The target is bacterial isopentenyl-diphosphate delta-isomerase, with this sequence: MEKVVLVNSQDEVLGQMEKMQAHENGLLHRAFSVFLFNKQGEMLLQKRAGEKYHSPNQWTNACCSHPRLGESYPDAAKRRIKEELGIDCDLTEKFHFIYKADVGDGLWEHELDYVFTGDFDGDFNLNPDEVSEIRYISLADLQKEIAENPDHFTEWFKIILDEYLSQLK

The starting antibody Fv, numbered sequentially along each chain, is: VH: QVQLQQSGAELVKPGASVKLSCKASGYIFTIYFIYWVKQRPGQGLEWIGEIYPKHGNTNFNEKFKSKATLTVDKSSSTAYMQLSSLTSEDSAVYYCTRYSQKWYWGQGTLVTVSA VL: DIQMTQSPASLSVSVGETVTITCRASENVYNYVAWYQQKQGKSPQLLVYAADNLEDGVPSRFSGSGSGTQYSLKINSLQSEDFGSYYCQHNGGFLPTFGGGTKLEIK

Every structure and every statement about binding here comes from computation, not from experiment.

The first design makes the replacements VH R98Y + VL A50L and, by the model, is far less likely to bind than the start. VH Arg98 originally forms a salt bridge with target Glu163, while VL Ala50 just grazes target Ser9 and Gln10. The variant cannot be placed reliably on the target, so there are no new contacts to inspect. Either losing the arginine or adding bulk at VL 50 could be responsible, and the starting design is kept.

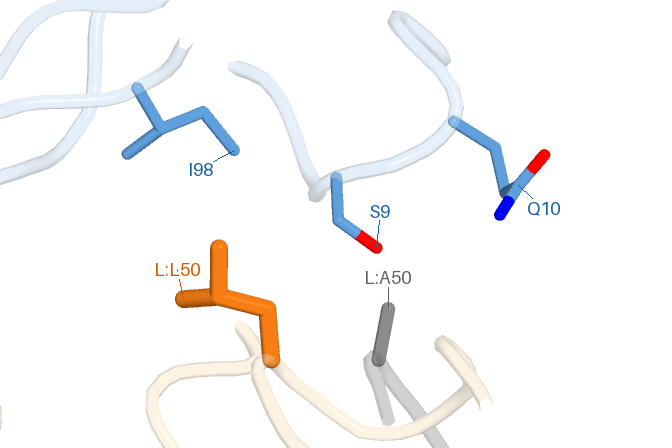
VL A50L beside target Ser9, Gln10 and Ile98, with the old side chain in gray, the new one in orange and target residues in blue. These views use one predicted model apiece and draw its polar contacts as dashes; some don't hold up in repeat predictions, and the text doesn't count them.

With VL G93W + F94Y, the model finds binding less likely than for the start. VL Gly93 has a backbone hydrogen bond to target Lys100, which the tryptophan trades for packing against target Gly26 and Leu27. VL Phe94 rests on target Trp108, whereas the tyrosine only brushes Lys100. The lost hydrogen bond is a plausible cost, though the two effects cannot be separated. Neither replacement is kept.

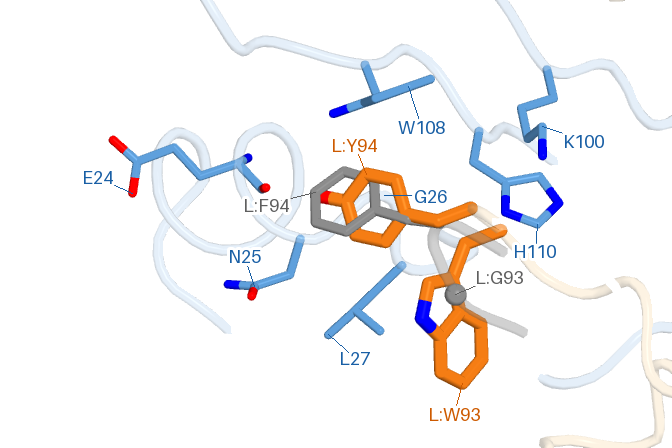
VL G93W + F94Y, shown with target Gly26, Leu27, Lys100 and Trp108.

VH F33L + H55K gives a design predicted to be far less likely to bind. In the start, VH Phe33 lies against target Lys100, Ala101 and Trp108, and VH His55 against target Asp102. No trustworthy complex emerges for the variant. Lysine might seem a natural partner for aspartate, but it replaces a compact ring with a flexible chain, and leucine may cover less surface than phenylalanine. The start remains the best design so far.

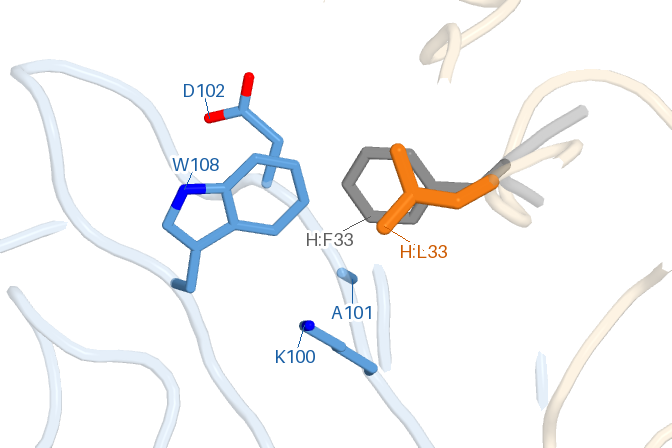
VH F33L among target Lys100, Ala101, Asp102 and Trp108.

Next comes VH Y32E + Y52S, which the model rates far less likely to bind. VH Tyr32 contacts target Ile159 and hydrogen-bonds to Asp162. VH Tyr52 covers target Ala101, Asp102 and Glu155, and hydrogen-bonds to the last. The variant has no dependable placement, perhaps because it removes two rings and brings a negative charge to an acidic surface. It is set aside.

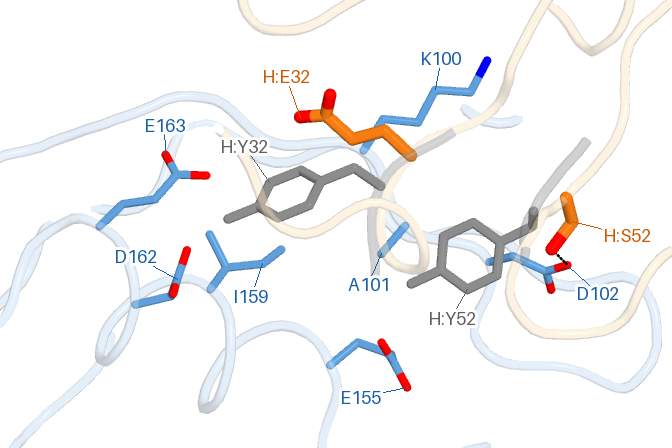
VH Y32E + Y52S near target Ala101, Asp102, Glu155, Ile159 and Asp162.

The design carrying VH I31V + S100L is more likely to bind, by the model. VH Val31 keeps the isoleucine's contacts with target Lys158 and Ile159. VH Ser100 offers a hydrogen bond to target Glu163, whereas leucine nestles against Phe97, Tyr99, Ile159, Glu163 and Tyr164. This patch is largely nonpolar, so covering it probably helps, although leucine is not tested alone. Elsewhere, VH Ile28 gains contact with target Lys158 and a backbone hydrogen bond to Asp162, and VL Tyr32 meets target Ser9. This becomes the best design so far.

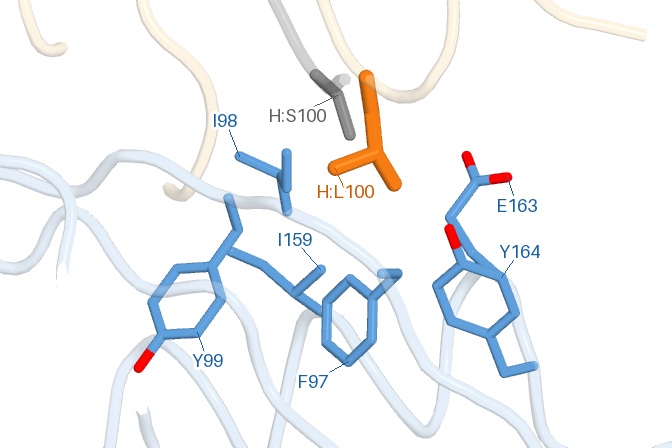
VH S100L with target Phe97, Tyr99, Ile159, Glu163 and Tyr164.

Adding VH Y52F + R98D to it makes binding far less likely in the model. Phenylalanine lacks the hydroxyl that VH Tyr52 can offer target Glu155, and aspartate reverses the charge of the arginine paired with target Glu163. Either change could be unfavorable on this acidic stretch, but no reliable structure is available to show which. Both are dropped.

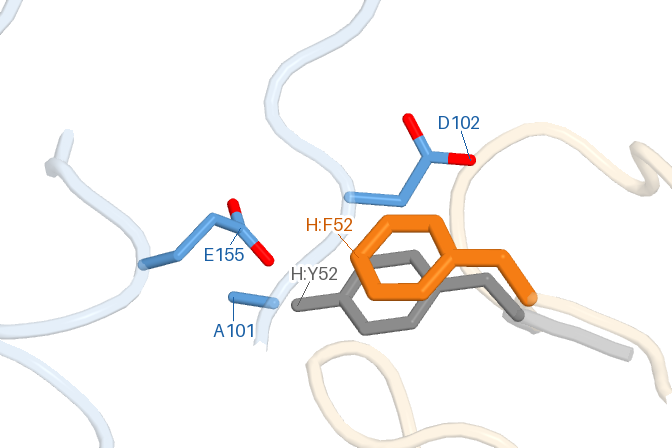
VH Y52F laid onto the earlier design's pose, beside target Ala101, Asp102 and Glu155.

For VH V31I + Y52N, the prediction is a design far less likely to bind, and it is not kept. Its position on the target is uncertain. Isoleucine at VH 31 already fits against target Lys158 and Ile159 in the start, so suspicion falls mainly on the asparagine. It can form hydrogen bonds, but is probably too small to cover target Ala101, Asp102 and Glu155 as tyrosine does.

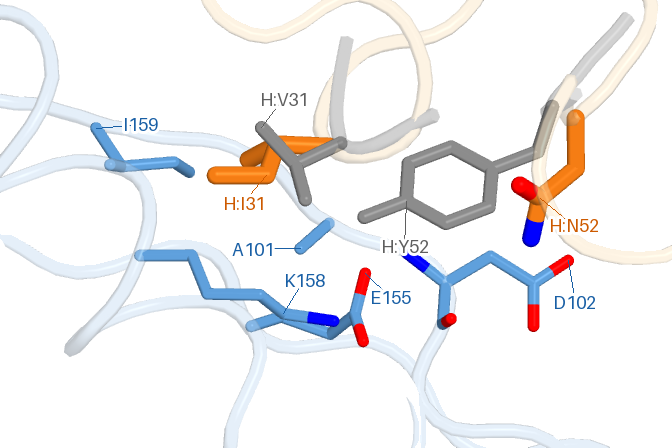
VH V31I + Y52N laid onto the earlier design's pose, with target Ala101, Asp102, Glu155, Lys158 and Ile159.

The model judges VH I28M + VL Y32E far more likely to bind than the best design so far. VH Met28 preserves the contacts with target Lys158 and Asp162. VL Tyr32 hydrogen-bonds to the backbone of target Val7 and touches Asn8, Ser9 and Leu28. Glutamate lets go of Val7 and Leu28, stays against Asn8 and Ser9, and hydrogen-bonds to both the backbone and the side chain of Ser9.

A carboxylate can accept hydrogen bonds from an amide and a hydroxyl together, which may suit this polar loop, though the methionine could also contribute. VL Tyr30 gains a backbone hydrogen bond to target Asn8, and VL Ala50 settles against target Gln10. The salt bridge from VH Arg98 to target Glu163 disappears, so that bridge seems dispensable. Both replacements carry forward.

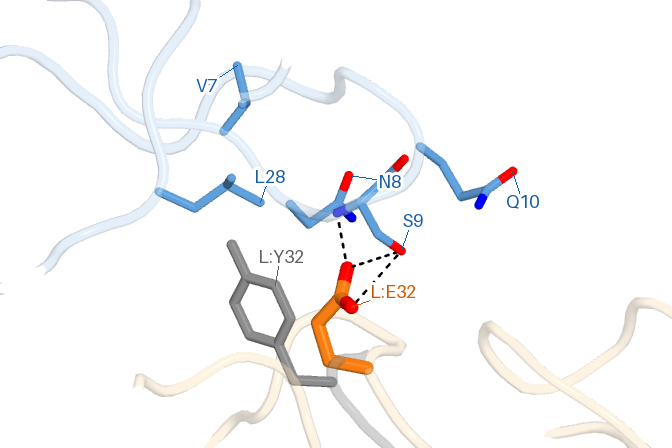
VL Y32E beside target Val7, Asn8, Ser9, Gln10 and Leu28.

VH T30V + V31A leaves the antibody far less likely to bind, according to the model. VH Thr30 only skims target Glu155, and valine there makes no lasting contact. Shrinking VH Val31 to alanine exchanges its packing on target Lys158 and Ile159 for faint contact with Glu155 and Ile159, suggesting that a methyl group is too short here. VH Tyr32 also stops packing against target Asp162. The VH Arg98 salt bridge returns without rescuing the design, which is discarded.

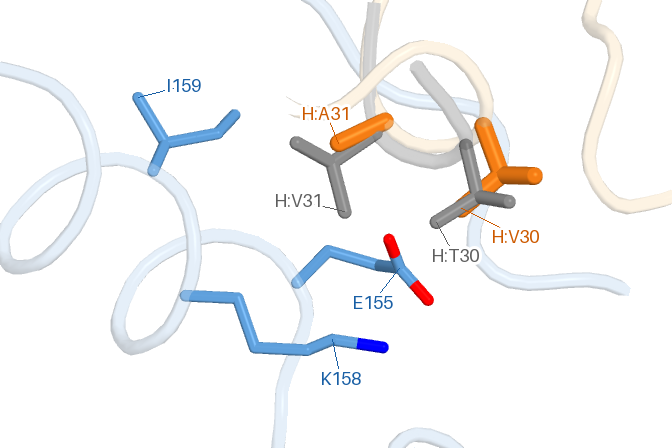
VH T30V + V31A next to target Glu155, Lys158 and Ile159.

With VL N91W + F94R, binding becomes more likely by the model. VL Asn91 has no stable target contact, and tryptophan only just reaches target Lys100. VL Phe94 at this stage lies against target Lys100 and Trp108 and makes a backbone hydrogen bond to Lys100, while arginine retains only a glancing contact with that lysine. These contacts do not explain the gain. The pair joins the best design so far.

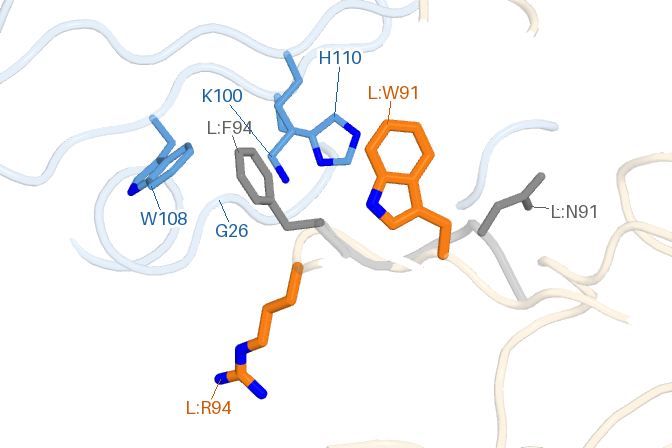
VL N91W + F94R with target Gly26, Lys100, Trp108 and His110.

The design with VL Y49F + G93E is about as likely to bind as before, by the model. Either ring at framework position VL 49 merely grazes target Gln10. VL Glu93 keeps glycine's backbone hydrogen bond to target Lys100 and adds contact with Leu27, so a side chain seems tolerable here when that bond survives. Neither replacement is carried forward.

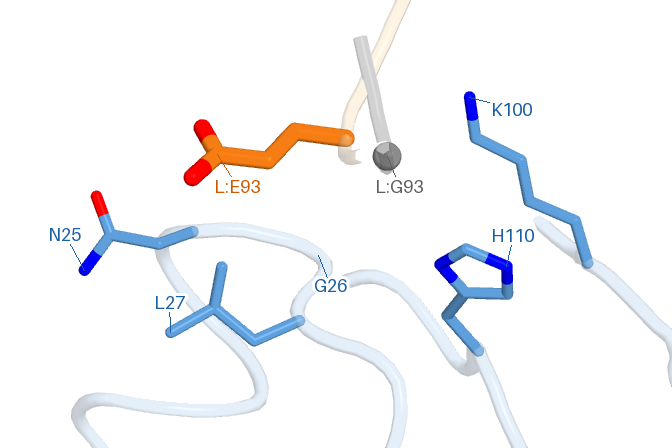
VL G93E near target Gly26, Leu27, Lys100 and His110.

VH Y52S + VL A50P is predicted to be far less likely to bind. Serine touches and hydrogen-bonds to target Asp102, but gives up the tyrosine's contacts with Ala101 and Glu155. Proline meets target Gln10 much as alanine does, which points to the missing ring as the likelier cause. Other contacts shift too: some hydrogen bonds and the VH Arg98 salt bridge appear, while VH His55 and VH Gln101 lose their hydrogen bonds to target Asp102 and Tyr164, respectively. The best design so far stands.

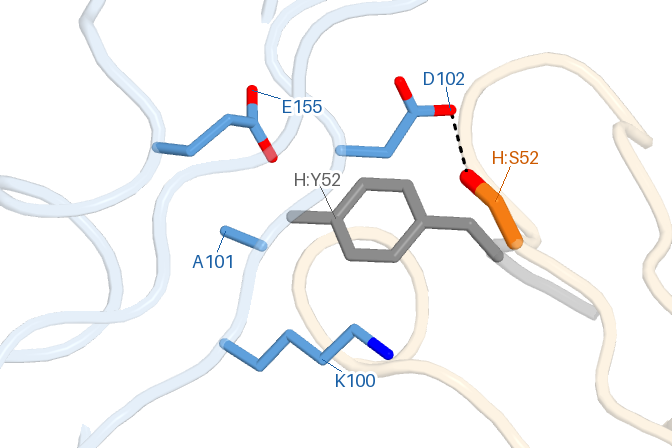
VH Y52S beside target Lys100, Ala101, Asp102 and Glu155.

After VH Y32E + F33W, the model considers binding far less likely. VH Glu32 loses the tyrosine's contacts with target Ile159 and Asp162 and sits near Glu163, where like charges probably repel. VH Trp33 keeps most of the phenylalanine's partners, losing target Ala101. Tyrosine to glutamate is the same replacement made at VL 32, but here it faces an acidic helix instead of a neutral polar loop. The design is dropped.

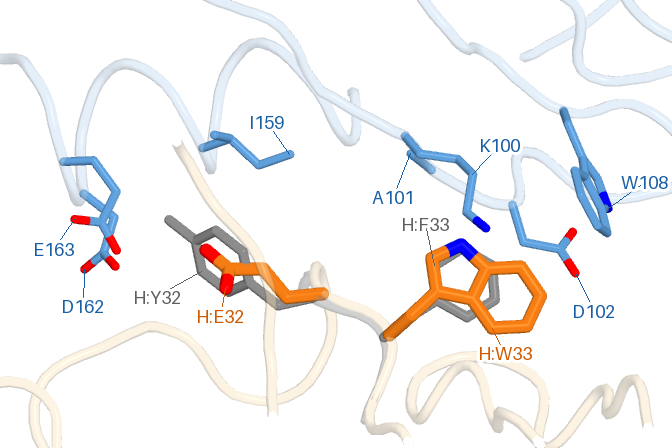
VH Y32E + F33W with target Lys100, Trp108, Ile159, Asp162 and Glu163.

The pair VH V31I + VL E32F yields a design far less likely to bind, by the model. VH Ile31 touches the same target residues as valine. VL Phe32 leaves target Asn8 and Ser9 for Leu28 and His110, and its ring cannot reproduce glutamate's hydrogen bonds, which is probably the main cost. The salt bridge from VH Glu50 to target Lys100 is also lost, and VH Gln101 switches its hydrogen bonding from target Tyr164 to the backbone of Ile98. Neither replacement stays.

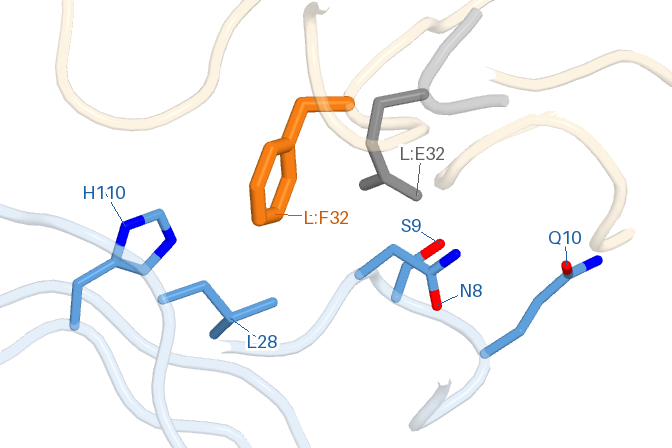
VL E32F among target Asn8, Ser9, Gln10, Leu28 and His110.

With VH V31F + Y52H, predicted binding is far less likely, and the model finds no convincing complex. Phenylalanine may be too bulky where VH Val31 meets target Lys158 and Ile159, and histidine may not reach target Glu155 as VH Tyr52 does. These replacements are also left out.

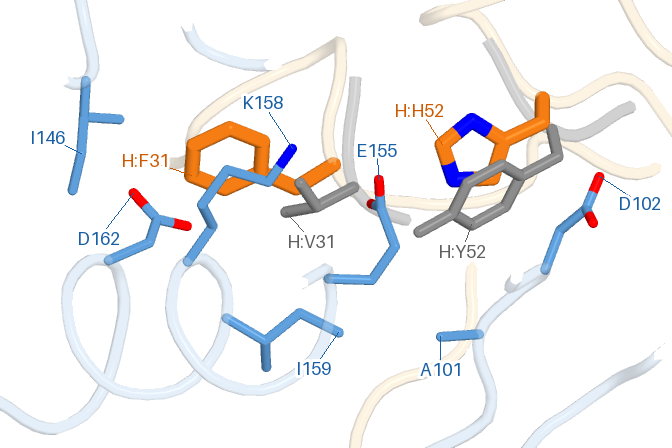
VH V31F + Y52H near target Ala101, Asp102, Glu155, Lys158 and Ile159.

The best design overall combines VH I28M + I31V + S100L with VL Y32E + N91W + F94R. By the model, it is far more likely to bind than the start, and its interface is predicted with confidence.

Its sequence is: VH: QVQLQQSGAELVKPGASVKLSCKASGYMFTVYFIYWVKQRPGQGLEWIGEIYPKHGNTNFNEKFKSKATLTVDKSSSTAYMQLSSLTSEDSAVYYCTRYLQKWYWGQGTLVTVSA VL: DIQMTQSPASLSVSVGETVTITCRASENVYNEVAWYQQKQGKSPQLLVYAADNLEDGVPSRFSGSGSGTQYSLKINSLQSEDFGSYYCQHWGGRLPTFGGGTKLEIK

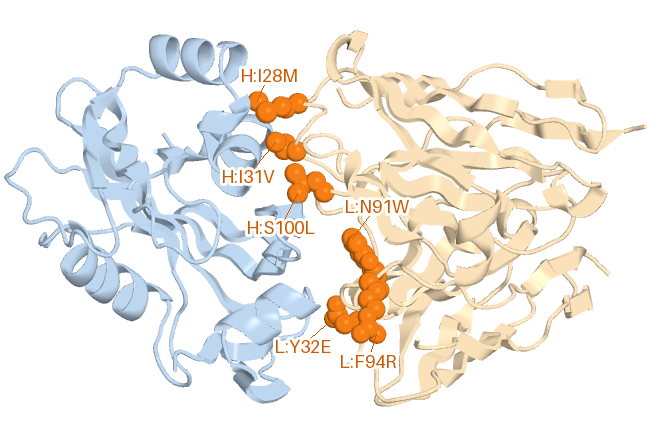
The whole final complex, with the target in pale blue, the binder in pale orange and side chains that differ from the start as orange spheres.

The predictions favor a binder that keeps VH Tyr32 against target Ile159 and Asp162, VH Phe33 against target Lys100 to Asp102 and Trp108, and VH Tyr52 spanning target Ala101, Asp102 and Glu155. Salt bridges from VH Glu50 to target Lys100 and from VH Lys54 to target Glu155 accompany these rings. The favored additions are a leucine at VH 100 for the nonpolar patch around target Tyr99 and Tyr164, a modest branched side chain at VH 31, and a hydrogen-bond acceptor such as glutamate at VL 32 for target Ser9. VH Met28, VL Trp91 and VL Arg94 belong to the favored combination, though their roles are unclear.

Because replacements always come in pairs, each preference is an inference. With that caution, the predictions favor leaving VH Tyr52 and Arg98 in place and preserving the backbone hydrogen bond at VL 93. They argue against acidic side chains near target Asp162 and Glu163, very small or very bulky ones at VH 31, and a nonpolar ring at VL 32.